The target is the bacterial toxin Y4kP.

Target sequence: MQIEWTRKALINFEHAIQFIAENNPTVAKRVAQKIWDSVRLLGNHPGIGRPDRVQGTRELIISGLPFIVPYTVEDGTIFILRVLHTSRKWPEIL

Starting nanobody, numbered sequentially along the chain: QVQLVESGGGLVQPGGSLRLSCAASGFNFSDYHMYWVRQPPGKGLEWVSGIFPRIGFLIYADSVEGRFTIIRDNDKKMVYLQMTSLKTEDTAVYYCAKGVGGIPTSGSDYEGQGTQVTVSS

Computed backbone of the complex, before any changes:
Amino acid sequence: MQIEWTRKALINFEHAIQFIAENNPTVAKRVAQKIWDSVRLLGNHPGIGRPDRVQGTRELIISGLPFIVPYTVEDGTIFILRVLHTSRKWPEIL
Amino acid sequence: QVQLVESGGGLVQPGGSLRLSCAASGFNFSDYHMYWVRQPPGKGLEWVSGIFPRIGFLIYADSVEGRFTIIRDNDKKMVYLQMTSLKTEDTAVYYCAKGVGGIPTSGSDYEGQGTQVTVSS
Repeated sequence: MQIEWTRKALINFEHAIQFIAENNPTVAKRVAQKIWDSVRLLGNHPGIGRPDRVQGTRELIISGLPFIVPYTVEDGTIFILRVLHTSRKWPEIL
Repeated sequence: QVQLVESGGGLVQPGGSLRLSCAASGFNFSDYHMYWVRQPPGKGLEWVSGIFPRIGFLIYADSVEGRFTIIRDNDKKMVYLQMTSLKTEDTAVYYCAKGVGGIPTSGSDYEGQGTQVTVSS
């Protein structure tokens, strides 16, 4: 199943990784790889995320990291909506 | 003043290869995430690939992964997109973009003129 990253999700991802990389570049690379690989697994297992409180949305929990990835599945394509840090205040998703 | 100048586009047959170049100036290049985006005929901009500063982590749109390679050269302030196994759906104007906060919604100061890639038999 194809995976498409929204612009908001890419910006979330970029900001999260660059924030870590300012002081911890080795950790930033591991976090980036983990998030990226976890999202790629959705291509083969689109149902592994749990239902979100927003109807039609699921969230992928990134194992061992304080990140969640809300996504939807539409017409055989997975849309990555956001990359959220669980310890920060976040606006309501879409 | 930020400038991004794309080059290397052209007409190529399906299955062919091209290497796009982006010359950057007017900012501390090595501190910024760099993107390639593209605009297919009659469509909006779509993200293609990105490369993080310092850590060198590479990201690709699913439609191009395994076929395209993003490369950055901090000394020359250049970003490249090595494209192989080109398909007709890769036909677009390709733009280089500077990342990290303050990304304009209209795509003005952070995008160059673009370079046309046409994949046609």

All structures and effects of sequence changes are inferred from computed predictions, not measured.

Swap in I55D/F57P and the nanobody ends up a far weaker predicted binder, with no reliable placement on the target. In the parent, the best design so far, Ile55 rests against target Pro25, Ala28 and Lys29, while Phe57 lies against target Phe13, Ala32, Gln33 and Trp36. A charged aspartate and a small, rigid proline probably suit this largely nonpolar surface poorly, though their effects cannot be separated.

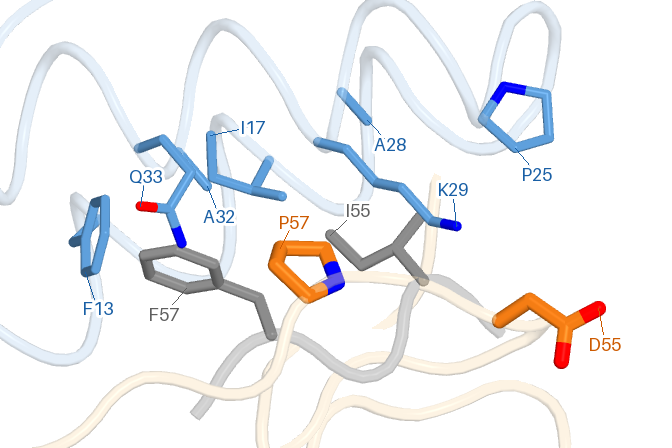
I55D/F57P near target Phe13, Pro25, Ala28, Lys29 and Ala32, with old side chains in gray, new ones in orange and target residues in blue. Each close-up shows one of several predicted models, with close polar atoms joined by dashes; a bond that most other predictions lack is treated as absent in the text.

Against the parent, F52V/R54D likely loses on binding by a wide margin. Binder Phe52 normally covers target Phe13, Glu14 and Ile17, whereas Arg54 only grazes target Gln18, Ala21 and Glu22. Valine may leave a gap and aspartate may repel Glu22, but the variant has no dependable pose in which to check either idea.

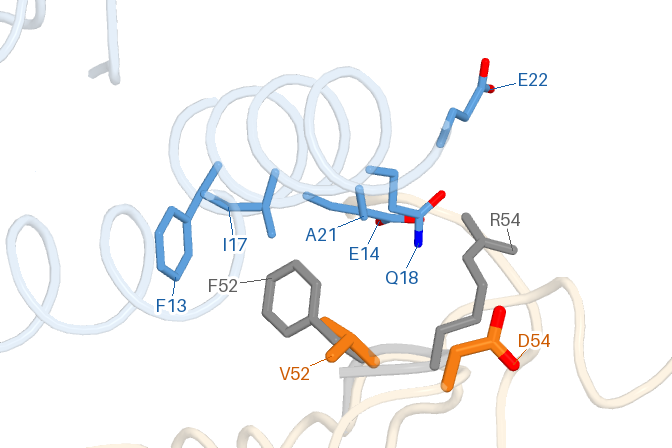
F52V/R54D overlaid on the parent's pose, with target Phe13, Glu14, Ile17 and Glu22.

The binder with F57Q should bind much less avidly than the parent. This change alone is enough to leave the docking uncertain. Glutamine is polar and flexible, and presumably cannot replace a flat hydrophobic ring beside target Phe13 and Trp36.

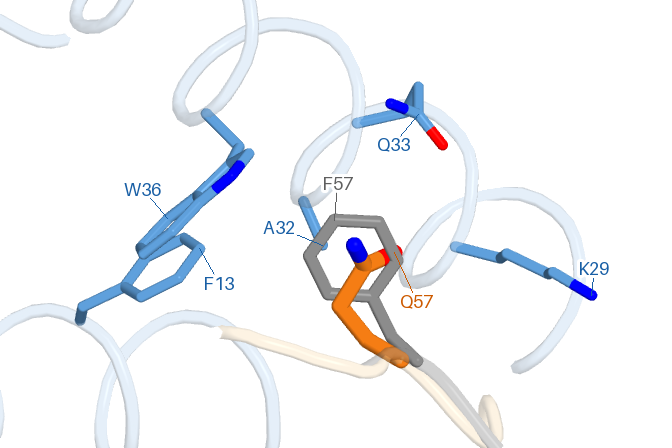
F57Q overlaid on the parent's pose, with target Phe13, Ala32, Gln33 and Trp36.

If the binder takes on H33N, its engagement with the target will likely be enhanced. Binder His33 sits against target Glu14, and Asn33 keeps that contact while adding a hydrogen bond to target Gln18. The compact, neutral amide seems well matched to this polar stretch of helix. H33N is carried forward into the new parent.

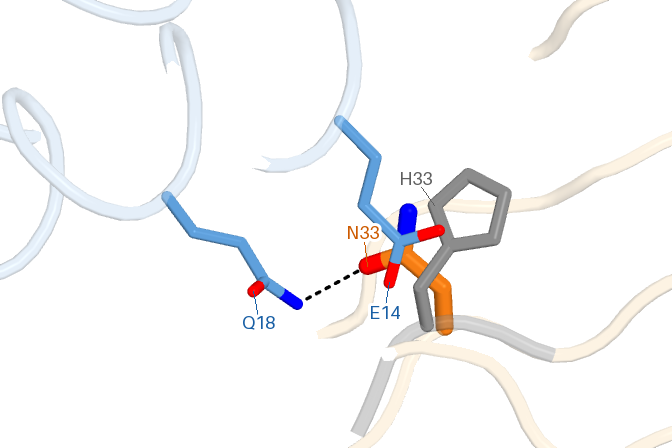
H33N beside target Glu14 and Gln18.

Versus this parent, N33D is predicted to bind worse. Asp33 retains the hydrogen bond to target Gln18 but puts a negative charge next to target Glu14. Binder Phe52 also loses its packing with target Ile17, as does binder Val100 with Glu14. Since aspartate and asparagine have nearly the same shape, charge repulsion is the probable cause.

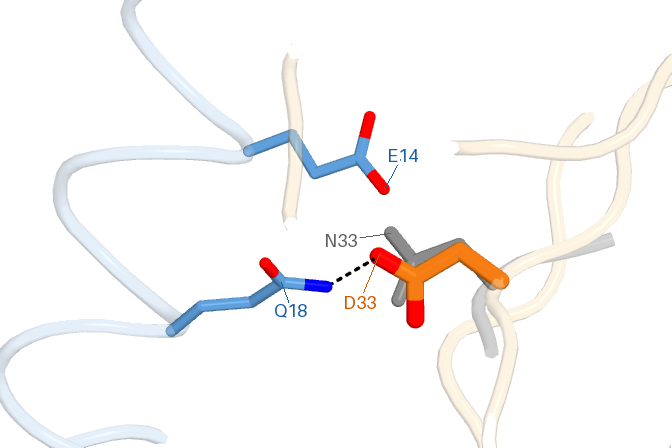
N33D beside target Glu14 and Gln18.

Swap in F52N/S106F and the expected result is a much weaker binder. The ring that covers target Phe13, Glu14 and Ile17 is gone, a bulky group replaces a serine that only brushes target Arg7, and no convincing complex forms in the model. Both variants lacking binder Phe52 fare badly, which suggests the ring matters, although neither isolates it.

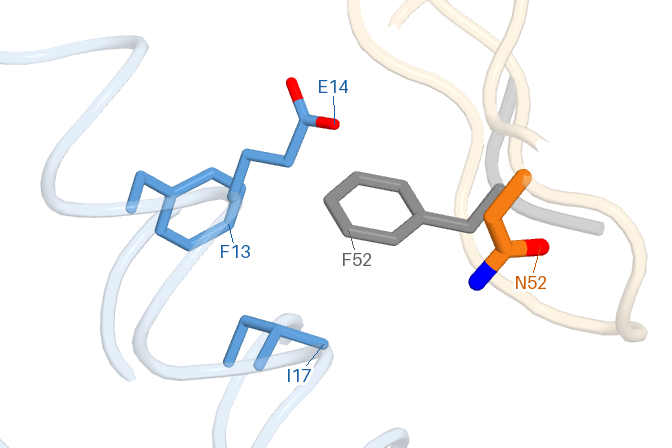
F52N overlaid on the parent's pose, with target Phe13, Glu14 and Ile17.

Against the parent, F57L likely loses heavily on binding. Leu57 no longer reaches target Phe13 or Trp36 and only skims Ala32 and Gln33. The nanobody shifts, so that its Glu46 meets target Gln2 and Glu4, and its Asp62 trades a hydrogen bond to the target Ile3 backbone for a salt bridge with target Arg40. Binder Asn33 loses its bond to target Gln18, and binder Phe52 leaves target Ile17. New contacts in a shifted pose need not repay the lost ones.

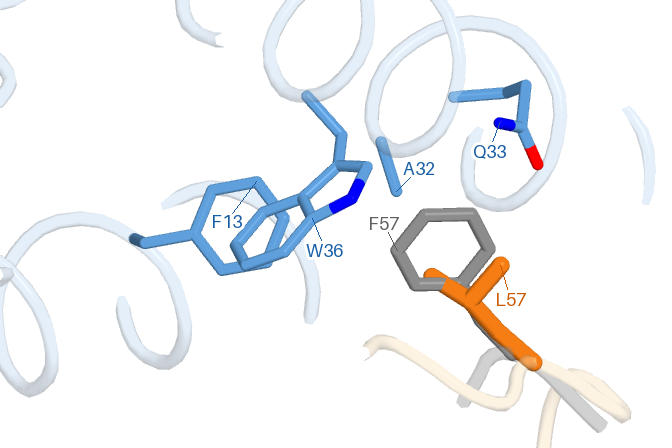
F57L with target Phe13, Ala32, Gln33 and Trp36.

The binder with F57I should hold the target far less avidly than the parent does. Its placement is uncertain, so its contacts cannot be read. Isoleucine, like leucine, is hydrophobic but lacks a broad ring, which suggests that the patch around target Phe13 and Trp36 needs aromatic shape as well as a nonpolar surface.

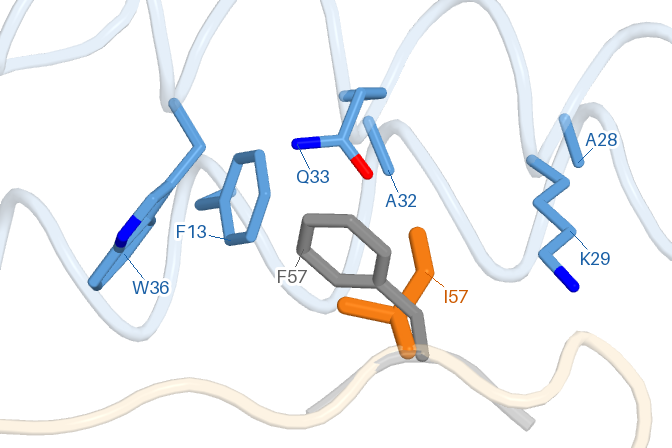
F57I overlaid on the parent's pose, with target Phe13, Ala32, Gln33 and Trp36.

If the binder takes on F57Y/V100I, its engagement will likely be impaired. Tyr57 stays against target Ala32, Gln33 and Trp36 but loses Phe13. Binder Val100 packs against target Glu14 and His15 and bonds to Glu14 through its own backbone, whereas Ile100 makes no lasting contact. Either loss could account for the result, and keeping a ring may explain why it is milder than with the other changes at position 57.

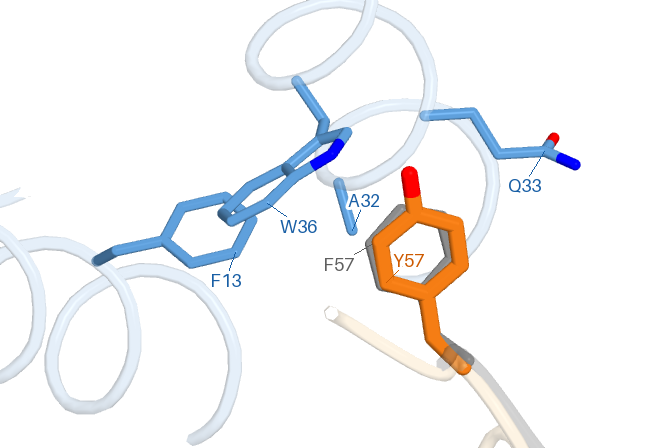
F57Y with target Phe13, Ala32, Gln33 and Trp36.

Versus the parent, F57I/V100I binds far worse in the model and finds no trustworthy pose. It differs from the previous variant only in having isoleucine instead of tyrosine at binder position 57, so the comparison again favors a ring there.

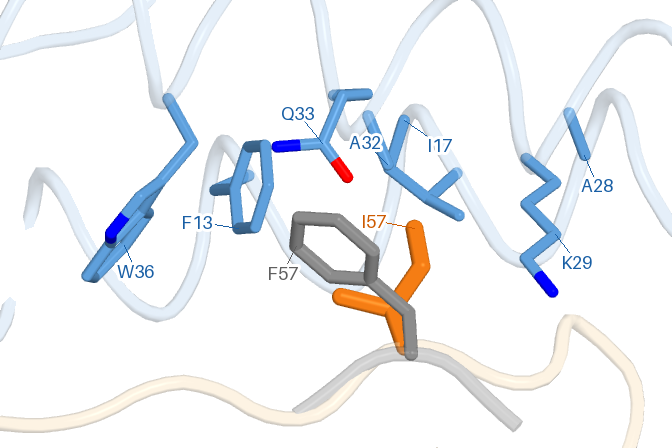
F57I overlaid on the parent's pose, with target Phe13, Ile17, Ala32, Gln33 and Trp36.

Swap in I55V/F57Y and predicted binding ends up far weaker. The docking is unresolved, but valine is one carbon smaller than isoleucine and may underfill the surface at target Pro25, Ala28 and Lys29. Tyr57 appeared earlier with a smaller loss, which casts suspicion on I55V without isolating it.

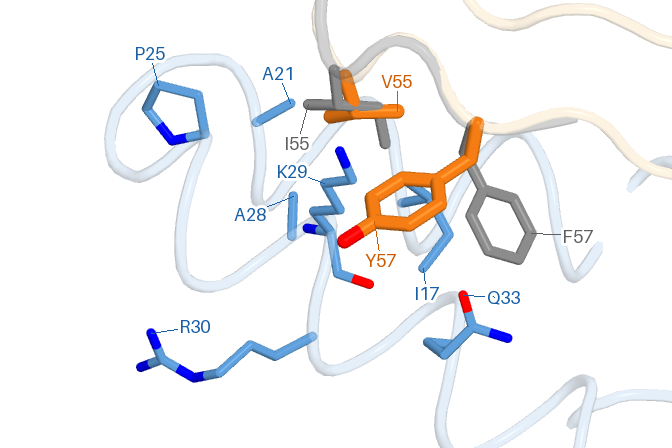
I55V/F57Y overlaid on the parent's pose, with target Pro25, Ala28, Lys29 and Gln33.

Against the parent, N33K/I103Y likely loses on binding. Lysine might seem a natural partner for target Glu14, yet Lys33 only packs against it and gives up the hydrogen bond to target Gln18. Glu14 also loses its hydrogen bond from binder Tyr35 and its packing with binder Val100, perhaps because the long lysine crowds the site. Tyr103 lacks even the faint contact of Ile103 with target Arg7 and may share the blame.

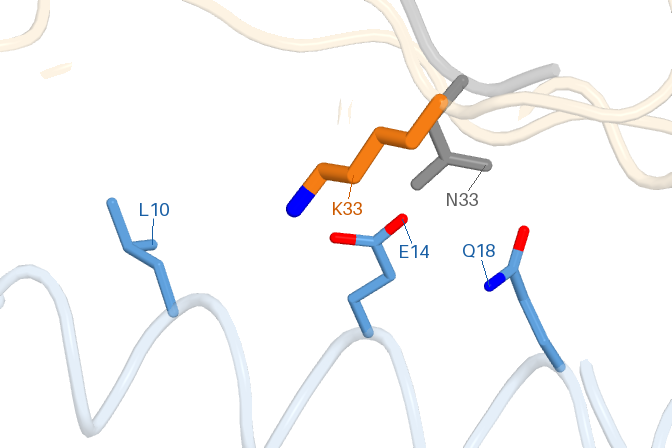
N33K with target Leu10, Glu14 and Gln18.

The binder with I55L should bind much less avidly than the parent. Leu55 still lies against target Pro25 and gains a backbone hydrogen bond to target Lys29, but the packing with Ala28 and Lys29 disappears, as does the bond from binder Asn33 to target Gln18. Leucine and isoleucine are isomers, so the position of the branch appears to matter.

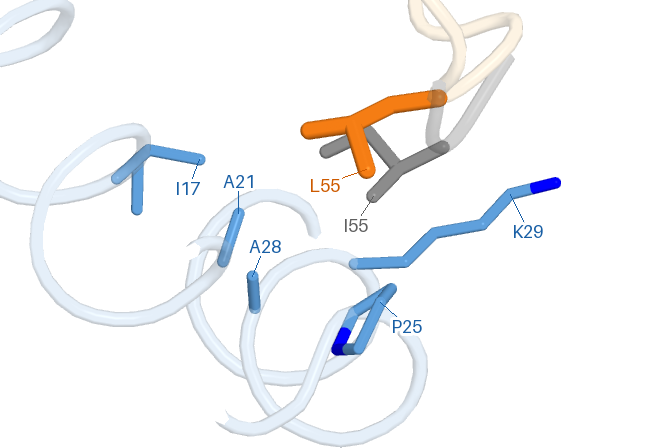
I55L with target Ile17, Ala21, Pro25, Ala28 and Lys29.

If the binder takes on G56D/G107P, its engagement will likely be enhanced. Neither glycine has a stable contact with the target; afterward, Asp56 just reaches target Lys29 and Pro107 still has none. The clearer gains lie at target Arg7, which acquires a backbone hydrogen bond from binder Val100 and packing from binder Thr105. Proline may stiffen the loop bearing those residues, and aspartate may complement the lysine's charge, but neither can be credited alone. Both changes join H33N in the parent.

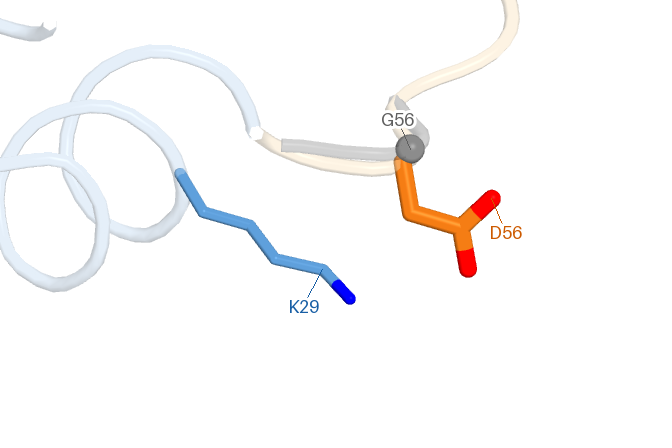
G56D beside target Lys29.

Versus the updated parent, S106D is predicted to bind about equally well. Neither serine nor aspartate at this binder position keeps in touch with the target, which probably explains the tolerance. The parent retains Ser106.

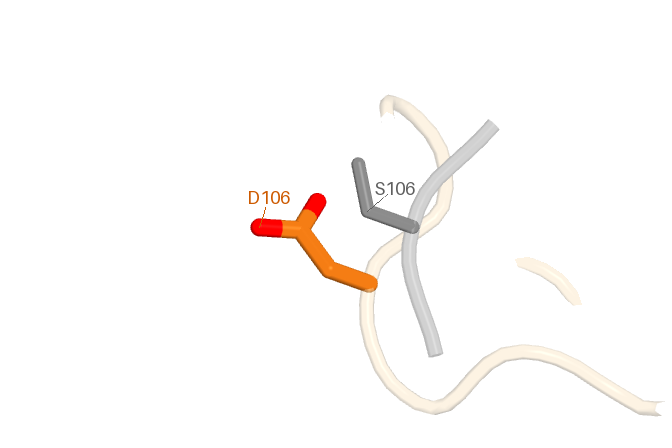
S106D, with no target residue close enough to be drawn.

Swap in Y35L/T105I and the nanobody is expected to be a weaker binder. Leucine has no hydroxyl to replace the hydrogen bond from binder Tyr35 to target Glu14, and Ile105 hardly meets target Arg7, where Thr105 packs. Binder Asn33 loses its packing with Glu14, and binder Val100 and Ile103 lose their backbone bonds to Arg7. Two polar sites are disturbed together, so the cost of each is unknown.

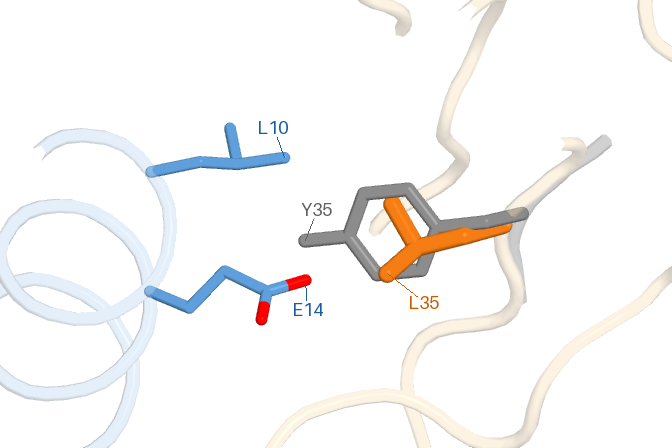
Y35L with target Leu10 and Glu14.

Against the parent that now carries Asp56 and Pro107, I55L again likely loses by a wide margin. This time Leu55 keeps target Pro25 and Ala28 but not Lys29. Binder Val100 loses its bond to target Arg7 and its packing with target Leu10 and Ile11, although binder Ile103 gains packing with Arg7. In both backgrounds, leucine gives up packing with Lys29 and contacts elsewhere suffer, suggesting that Ile55 helps seat the whole nanobody.

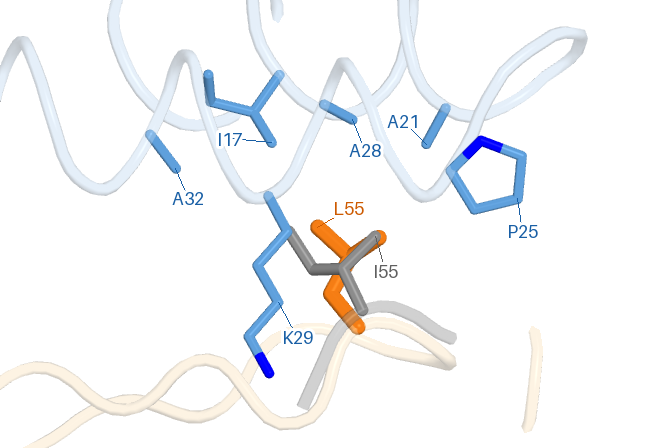
I55L with target Pro25, Ala28, Lys29 and Ala32.

The best design overall carries H33N/G56D/G107P. Its interface is modelled with confidence, and it is predicted to bind far better than the starting nanobody.

Final sequence: QVQLVESGGGLVQPGGSLRLSCAASGFNFSDYNMYWVRQPPGKGLEWVSGIFPRIDFLIYADSVEGRFTIIRDNDKKMVYLQMTSLKTEDTAVYYCAKGVGGIPTSPSDYEGQGTQVTVSS

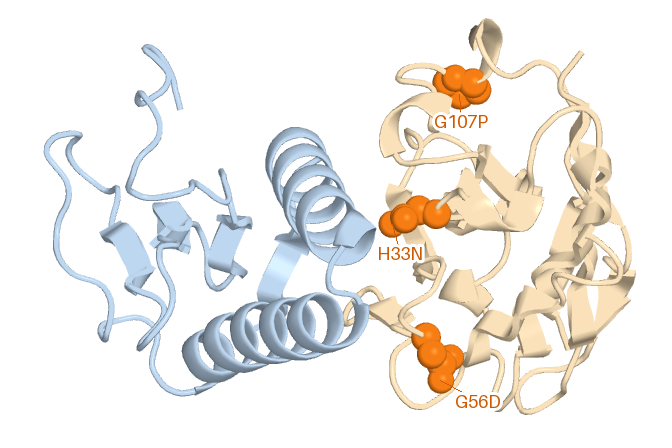
The whole final complex, with the target in pale blue, the binder in pale orange and the side chains of H33N/G56D/G107P as orange spheres.

The predictions favor a binder that closely fits the nonpolar face of this target's helices. That means phenylalanine at binder position 57 against target Phe13, Ala32, Gln33 and Trp36, isoleucine at 55 against target Pro25, Ala28 and Lys29, and probably a ring at 52 over target Phe13 and Ile17. Binder Trp47 and Ile59 also cover target Trp36, while binder Asp62 bonds to the target Ile3 backbone and binder Glu65 pairs with target Arg40, though no variant tests these positions.

Around target Glu14 and Gln18, the predictions favor neutral hydrogen-bonding side chains, with asparagine at binder position 33 and probably tyrosine at 35. They also favor binder Asp56 and Pro107 as a pair, with the loop containing Val100, Ile103 and Thr105 lying against target Arg7. The changes to avoid are a nonaromatic residue at 57, a negative charge at 33 and, probably, any departure from isoleucine at 55, where even leucine has a large predicted cost.